Q: Which surface of the target, holo-[acyl-carrier-protein] synthase from Aerophobetes bacterium, does this nanobody cover?

Target sequence: MMVKGVGIDIVEIDRVRNALQKWGDIFENKILTGEEISSKEKSSKGRVTFLAGRFAAKEAIFKSLGISIPYWQKLSILAGERGEPVVKFRKEILKESKVKNVKRILVSISHSKKYAVAQALVLG

Starting nanobody: QVQLQESGGGLVQPGGSLRLSCAASGSISSARSSGWYRQPPGKQREWVATIVRSGIIFYADSVKGRFAISRDNAKNTVYLQMNDLKPEDTAVYYCNANTGDGISWGQGTQVTVSS

Here is the predicted structure of the unmutated complex.
């Protein structure tokens, strides 16, 4: 199994905070899938930081696949048994992918006071 | 916090319809989301549909166009109308409610689609 794509994204948490202040649930519902919303438990980092992490993670995934159109609703990032981010993607996204034979997508998310960052690895 | 009870499951022929109900012990209008999952025989539980507090609705691809989720806040009940049922829809159906502080699950109702 080989690394076939890599992506990274960094986002200002204030950008996400401002979007949530202006648009509220509309913004969150655009970025998160219904599965993500229905499965999300309370985050110790709070709503803004959590959403910033997921935003960065999905952007990193799009970059790792060479996808220029943000298909927010084709990706779910769920919590694994230890709380780690686990990527679930709809096979339709692979039609837009420049990377072929995608078997798995791994993501790691980190944040500071001002920024959220995520890295994605595409394995095949 | 919120107790949930599903009802409306049963045996139905392919192409048939069923309506599932999920009665809540408390208000579901303020819940962040309410929704349905299902567990087919021998498989992991899978997401089916979600309705968020604002009323925006999401469906899994496998049920889009055939299933309709709705919510009656006055009755504290979430519904799943299932039309054009197929054998692969056979599963135990669970409702859930996400209050933001936790997720409540019902005990499930069996839906069997048999030719």
């Amino acid at each position: 199994m080989m690394v076939k794509g890599v992506g990274i994204d960094i986002v200002e948490i204030d950008r996400v905070r401002n979007a949530l202040q202006k648009w509220g649930d509309i913004f969150e519902n655009k970025i998160l899938t219904g599965e993500e919303i229905s499965s999300k438990e309370k985050s110790s980092k709070g709503r803004v930081t959590f959403l910033a992490g997921r935003f960065a993670a999905k952007e990193a995934i799009f970059k790792s696949l060479g996808i220029s159109i943000p298909y927010w609703q084709k990706l779910s990032i769920l919590a694994g048994e230890r709380g780690e981010p686990v990527v679930k993607f709809r096979k339709e996204i692979l039609k837009e992918s420049k990377v072929k034979n995608v078997k798995r997508i791994l993501v790691s998310i980190s944040h500071s006071k001002k920024y959220a960052v995520a890295q994605a690895l595409v394995l095949g | 916090q919120v107790q949930l009870q599903e009802s409306g499951g049963g045996l139905v022929q392919p192409g048939g319809s069923l309506r599932l109900s999920c009665a809540a012990s408390g208000s579901i209008s303020s819940a962040r989301s309410s929704g349905w999952y299902r567990q087919p025989p021998g498989k992991q539980r899978e997401w089916v549909a979600t309705i968020v507090r604002s009323g925006i609705i999401f469906y899994a691809d496998s049920v889009k166009g055939r299933f309709a989720i709705s919510r009656d806040n006055a009755k504290n009940t979430v519904y799943l109308q299932m039309n054009d049922l197929k054998p692969e829809d056979t599963a135990v159906y669970y409702c859930n409610a996400n209050t933001g502080d936790g997720i409540s699950w019902g005990q499930g109702t069996q839906v069997t689609v048999s030719s």

A: Mainly a helical stretch from target Asp25 to Ser39 and the following loop, Lys40 to Lys42, with Arg90 nearby. All three binder CDRs and some framework residues meet it. Numbering runs sequentially along each chain, without an antibody scheme. The complexes are computer models, and every binding outcome is a prediction drawn from them.

Q: If the starting design, our running best, acquires Asn98His, which way does binding move?

A: Sharply downward, most likely. Binder Asn98, in CDR3, hydrogen-bonds to the backbone of target Ile37 and Lys40. Histidine keeps only the Lys40 bond and presses against target Ser38 and Lys40, so its ring may be too bulky here.

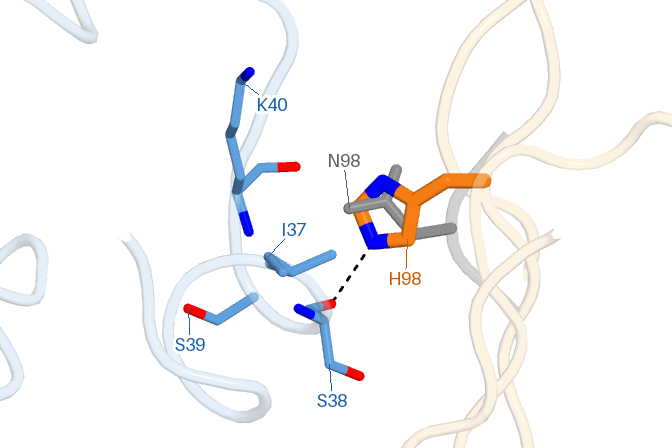
Asn98His beside target Ile37 to Lys40, with the old side chain gray, the new one orange and target residues blue. Here and below, any dashes link polar atoms that lie close in one sampled model; only those that persist from model to model count as bonds in the text.

Q: How does Asn96Tyr fare against the running best?

A: Far worse, by prediction. Binder Asn96, in CDR3, only grazes target Ser38, and with tyrosine the model finds no reliable placement for the binder. There may be no room for a large ring.

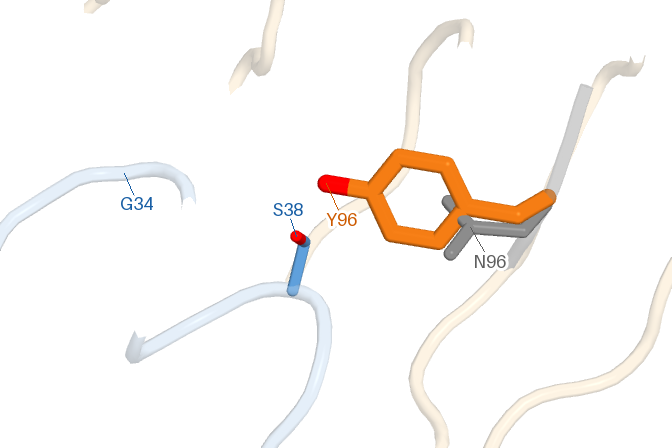
Asn96Tyr laid onto the earlier pose, near target Gly34 and Ser38.

Q: Following Val52Leu, how does the binder compare?

A: It is predicted to bind much worse. Binder Val52, in CDR2, rests on target Ile37. Leucine keeps that contact and reaches target Asn29, while binder Arg32 stops packing against target Lys40. The longer side chain may disturb a close fit.

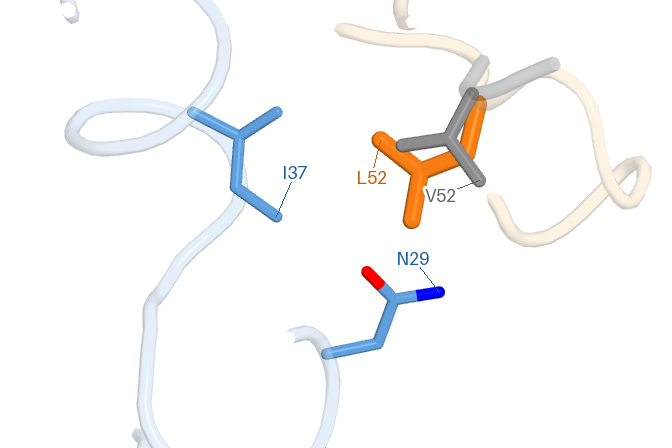
Val52Leu with target Asn29 and Ile37.

Q: If we introduce Ser33Val+Gly100Asp, should the binder improve?

A: No, expect a steep decline. In CDR1, Val33 packs against target Ile37 and Ser38, which serine only brushed, and in CDR3 the Asp100 backbone bonds to target Lys42. But binder Val52 leaves target Ile37, and binder Arg53 loses its salt bridge to target Asp25. Neither mutation can be singled out.

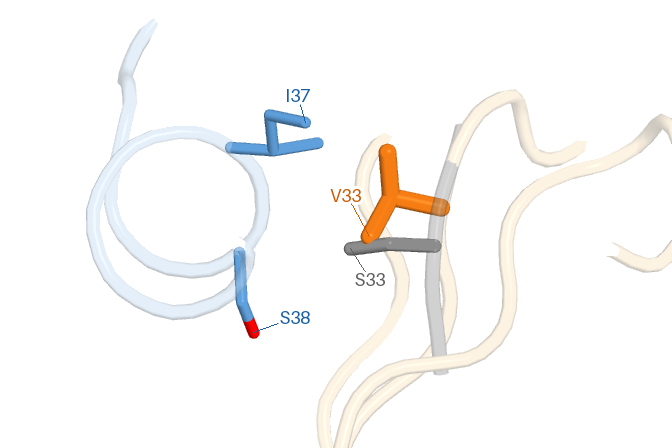
Ser33Val with target Ile37 and Ser38.

Q: Phe58Leu+Asp101Glu: good idea or bad idea for binding?

A: Bad idea, with a large predicted drop. Binder Phe58, in CDR2, covers target Gly34 and Ile37, whereas leucine reaches only Gly34. CDR3's Glu101 stays as marginal to target Lys42 as aspartate was. Reduced cover of Ile37 may contribute, though the mutations are not separated.

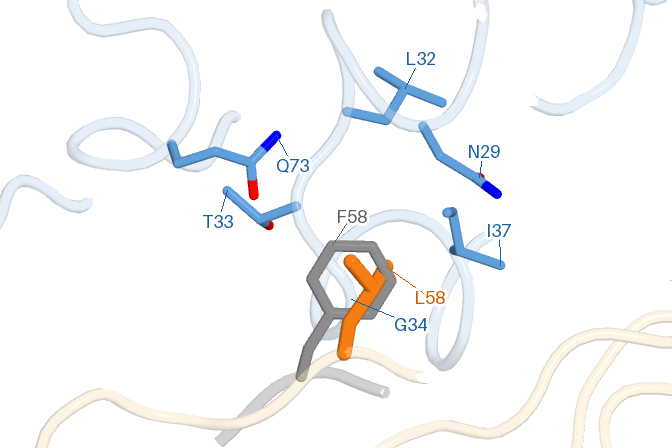
Phe58Leu with target Asn29, Gly34, Ile37 and their neighbors.

Q: Suppose the running best acquires Thr50Tyr. Where does binding go?

A: Far downward, most likely. Binder Thr50, in CDR2, sits against target Gly34 and hydrogen-bonds to its backbone. The tyrosine design has no dependable pose. Glycine lets a partner come very close, probably too close for an aromatic ring to fit.

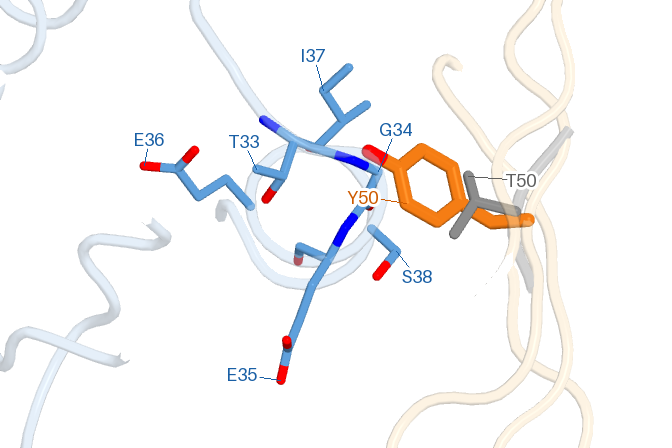
Thr50Tyr laid onto the earlier pose, against target Thr33 to Ser38.

Q: How does Asn98Thr fare?

A: Worse, in the prediction. Threonine loses both of asparagine's bonds to the target backbone and only skims target Ile37 and Ser38. Binder Thr50 gains a bond to Ser38, which apparently does not compensate.

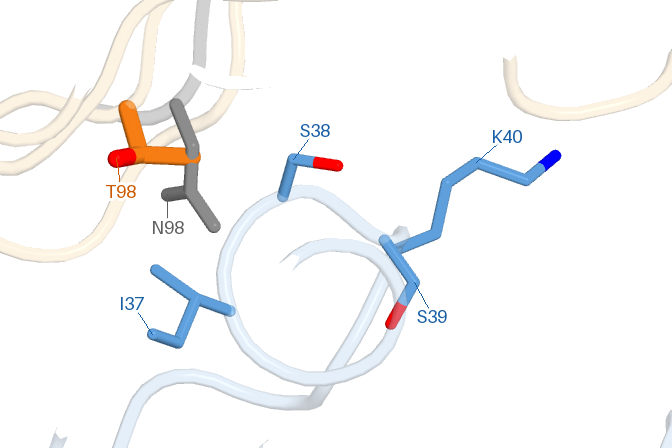
Asn98Thr beside target Ile37 to Lys40.

Q: After Asn98Tyr+Gly100Tyr, how does binding compare with the running best?

A: It is computed to be much weaker. Two large rings replace binder Asn98, which held the target backbone, and Gly100, at the fringe of target Lys42. No convincing complex emerges. Crowding is plausible, but this design cannot show which ring matters.

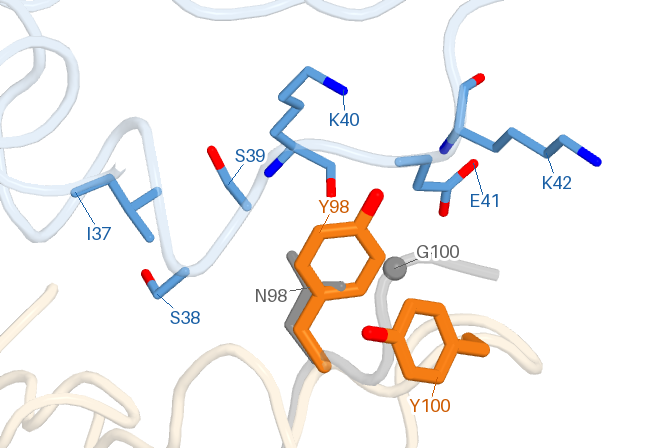
Asn98Tyr+Gly100Tyr beside target Ile37 to Lys42.

Q: Should we expect an improvement from Arg32Gln?

A: No, expect a large decline. Binder Arg32, in CDR1, forms a salt bridge with target Glu28 and packs against target Lys40 despite their like charges. Glutamine is shorter and neutral, and the binder's placement becomes uncertain, suggesting that arginine's reach or charge helps.

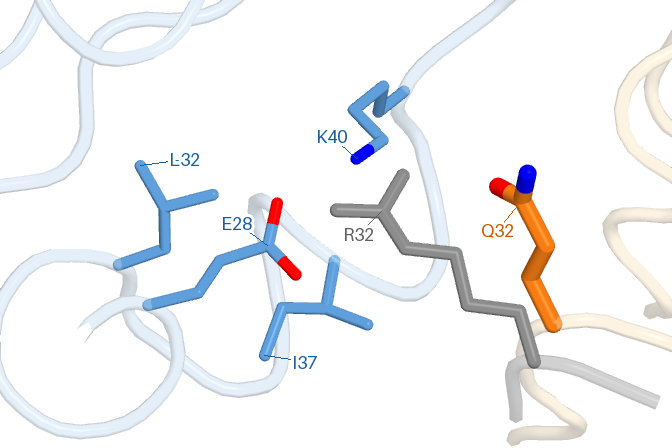
Arg32Gln with target Glu28, Leu32, Ile37 and Lys40.

Q: Is Ser33Phe+Gly100Gln a good or bad idea?

A: Bad, as predicted binding drops. The binder adopts a different pose, with Phe33 on target Val6 and Ile8, where Ser33 had lain near target Ile37 and Ser38. Binder Gln100 finds no lasting contact. The original fit may not accommodate this pair.

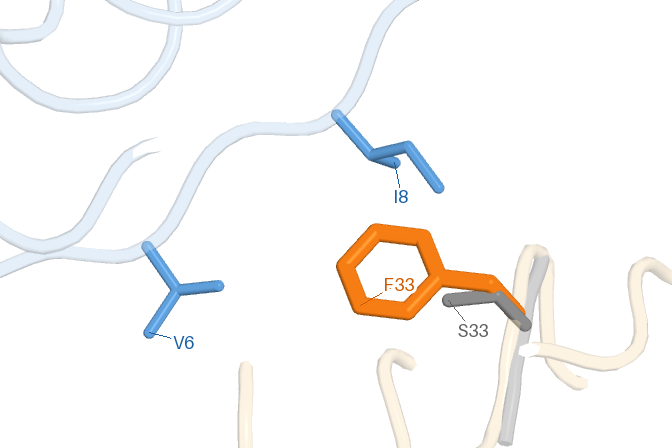
Ser33Phe with target Val6 and Ile8, the old binder laid onto the new pose.

Q: With Ala31Ile+Phe58Asn+Asp101Tyr, which direction would binding take?

A: Steeply downward, most likely. Binder Asn58 keeps phenylalanine's contact with target Gly34 but loses Ile37. CDR1 position 31 has no stable target contact either way, and binder 101 remains at the edge of target Lys42. That makes position 58 the main suspect, without isolating it.

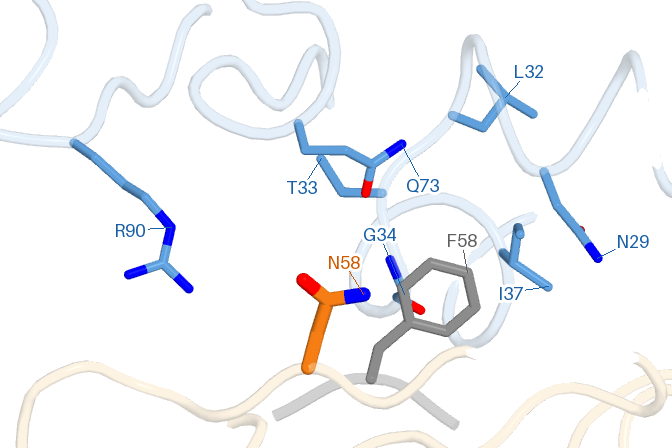
Phe58Asn with target Asn29, Gly34, Ile37 and surrounding residues.

Q: How does Asn98Tyr fare by itself?

A: Far worse, according to the model. Asparagine's backbone bonds give way to a complex with no trustworthy pose, so this mutation suffices without Gly100Tyr. As with histidine, a ring seems too large here.

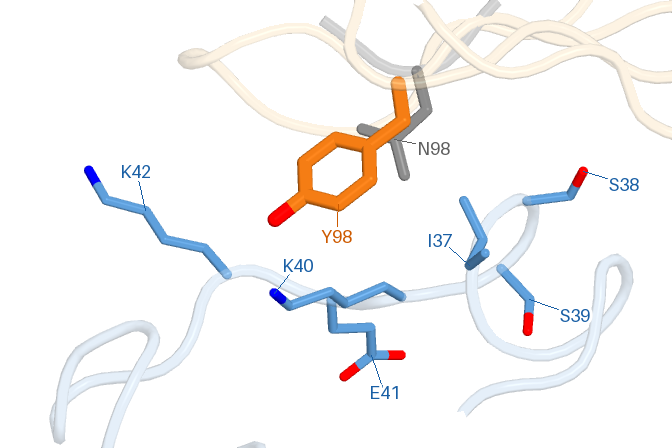
Asn98Tyr beside target Ile37 to Lys42.

Q: Following Ser54Asn+Asn96Tyr+Ile103Gly, how does the binder compare?

A: Predicted binding is much worse, with no settled pose. CDR2's Ser54 lay lightly against target Asn29, while CDR3's Ile103 packed on target Ser39 and Glu41, which a glycine could hardly do. Asn96Tyr alone already causes such a drop, so the other mutations cannot be judged.

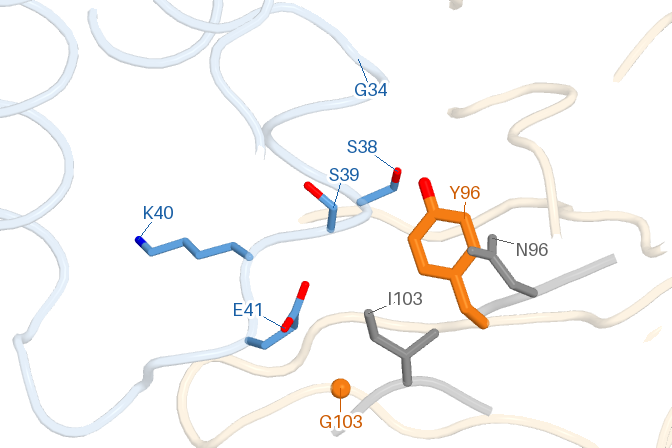
Ile103Gly and Asn96Tyr with target Gly34 and Ser38 to Glu41.

Q: If we introduce Phe58His, should binding improve?

A: Yes, improvement is expected, and this becomes the running best. Histidine gives up target Ile37 but stays on Gly34 and adds a hydrogen bond to target Asn29, which neither Leu58 nor Asn58 made. That bond may explain the gain. Elsewhere, binder Asp101 gains a salt bridge to target Lys42, while binder Arg53 loses its bridge to Asp25.

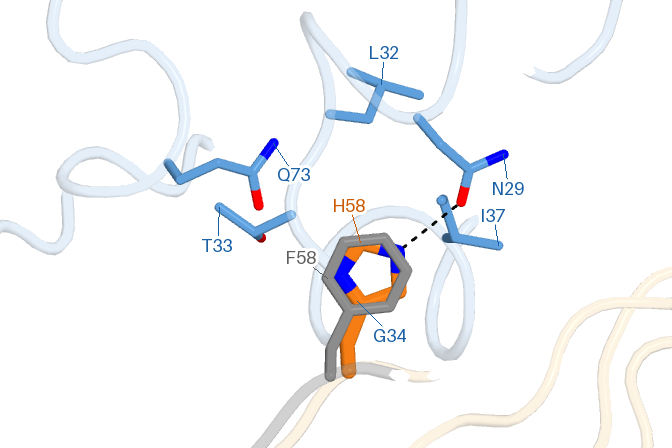
Phe58His with target Asn29, Gly34, Ile37 and their neighbors.

Q: Thr50Ser on top of that: good idea or bad?

A: Bad idea; modeled binding falls sharply. Binder Thr50 packs against target Gly34 and Ser38 and bonds to the Gly34 backbone. Serine retains a hydroxyl yet hardly reaches either residue. Threonine's methyl probably fills the gap and orients the hydroxyl.

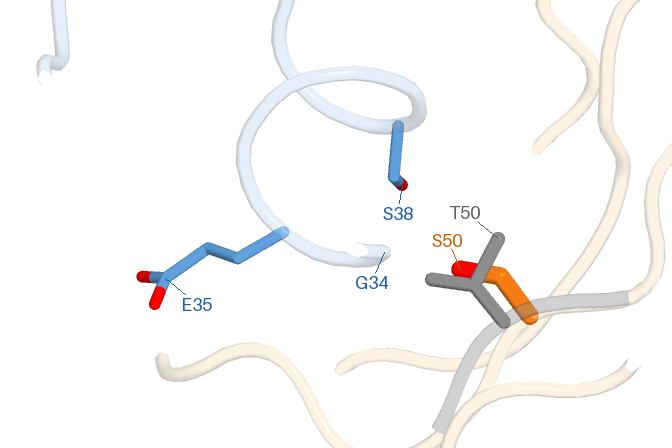
Thr50Ser with target Gly34, Glu35 and Ser38.

Q: If the running best acquires Asn98Ser+Ile103Leu, which way does binding move?

A: Upward, most likely, and both mutations carry forward. Binder Ser98 keeps the bond to target Lys40's backbone but drops the one to Ile37. Leu103 covers target Ser39 and Glu41, where isoleucine in the running best covered only Ser39. Binder Thr50 and Asn96 gain bonds to target Ser38, while Tyr37 loses its own and the Asp101 salt bridge goes. The credit belongs to the pair.

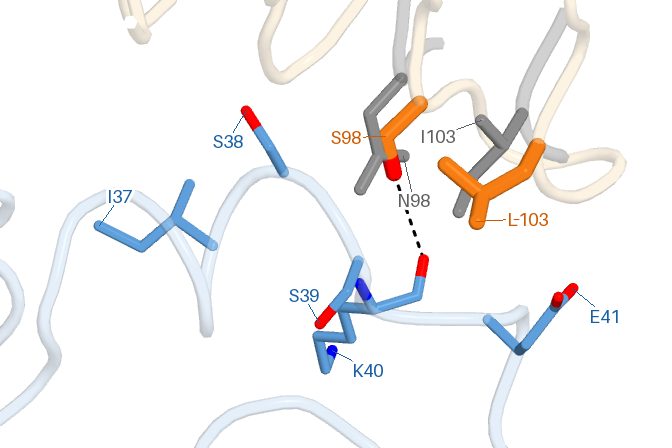
Asn98Ser+Ile103Leu beside target Ile37 to Glu41.

Q: How does Ala31Ile+Gly100Gln+Asp101Tyr fare?

A: Better, by prediction, making it the running best. The contacts do not explain why: binder 31 still has no consistent partner, and 100 and 101 still only graze target Lys42. Ala31Ile and Asp101Tyr also accompanied Phe58Asn, which adds to the suspicion of that mutation, although the background differs.

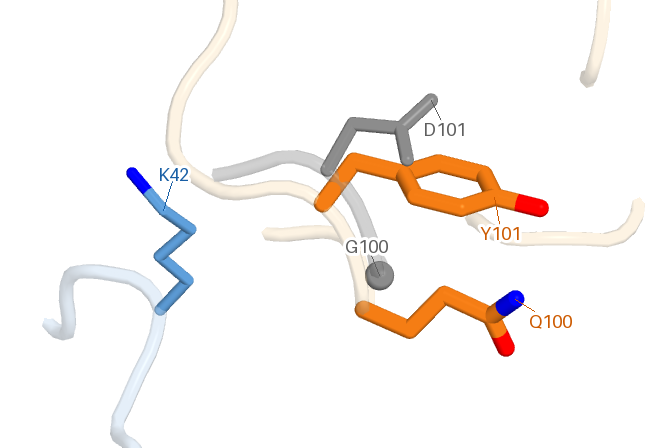
Gly100Gln and Asp101Tyr near target Lys42.

Q: Following Arg32Tyr+His58Lys, how does the binder compare with the running best?

A: It is predicted to bind far worse. Binder Lys58 stays on target Gly34 and replaces histidine's bond with bonds to the backbone of target Asn29 and Leu32 and to Gln73. Binder Tyr32 holds no stable contact, where arginine lay near target Lys40, and binder Ser54 stops packing on target Asp25. Losing arginine may hurt, as with Arg32Gln, but neither mutation is isolated.

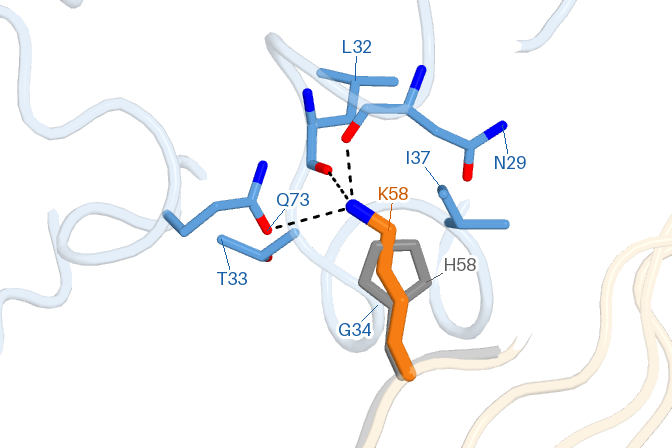
His58Lys with target Asn29, Leu32, Gly34, Gln73 and their neighbors.

Q: Which design is best overall?

A: The one carrying Ala31Ile+Phe58His+Asn98Ser+Gly100Gln+Asp101Tyr+Ile103Leu. It is predicted to bind far better than the start, with a confidently modeled interface.

Final sequence: QVQLQESGGGLVQPGGSLRLSCAASGSISSIRSSGWYRQPPGKQREWVATIVRSGIIHYADSVKGRFAISRDNAKNTVYLQMNDLKPEDTAVYYCNASTQYGLSWGQGTQVTVSS

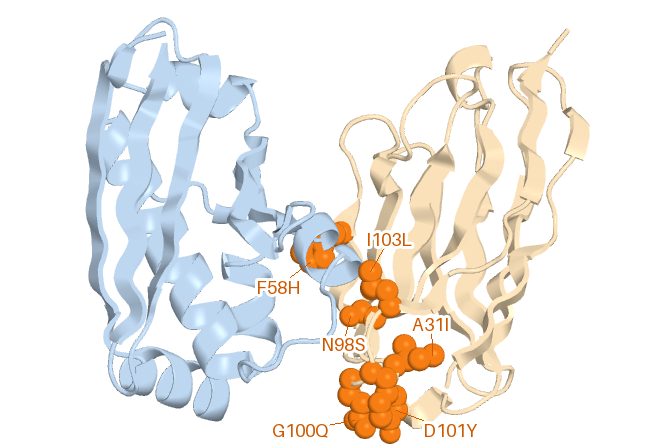
The final complex, with the target pale blue, the binder pale orange and side chains that differ from the start as orange spheres.

Q: What does this target want from a binder?

A: The predictions favor compact side chains that fit closely and hydrogen-bond to the target, often to its backbone. Around target Gly34 and Ile37, that means binder threonine at 50, valine at 52 and histidine at 58, which also bonds to target Asn29. Along target Ser38 to Glu41, they favor asparagine at 96 and a small polar residue at 98 that bonds to the Lys40 backbone, best as serine paired with leucine at 103.

Binder Tyr37 and Trp47 supply framework packing, Ser54 and Ile56 meet target Asp25, and Asp61 pairs with target Arg90, though none is varied alone. Arginine remains favored at binder 32, even though its Glu28 salt bridge is absent from the final model.

The predictions argue against rings at binder 50, 96 and 98, trimming Thr50 to serine and lengthening Val52 to leucine. Added contacts are no guarantee, since several designs gain them and still lose predicted binding.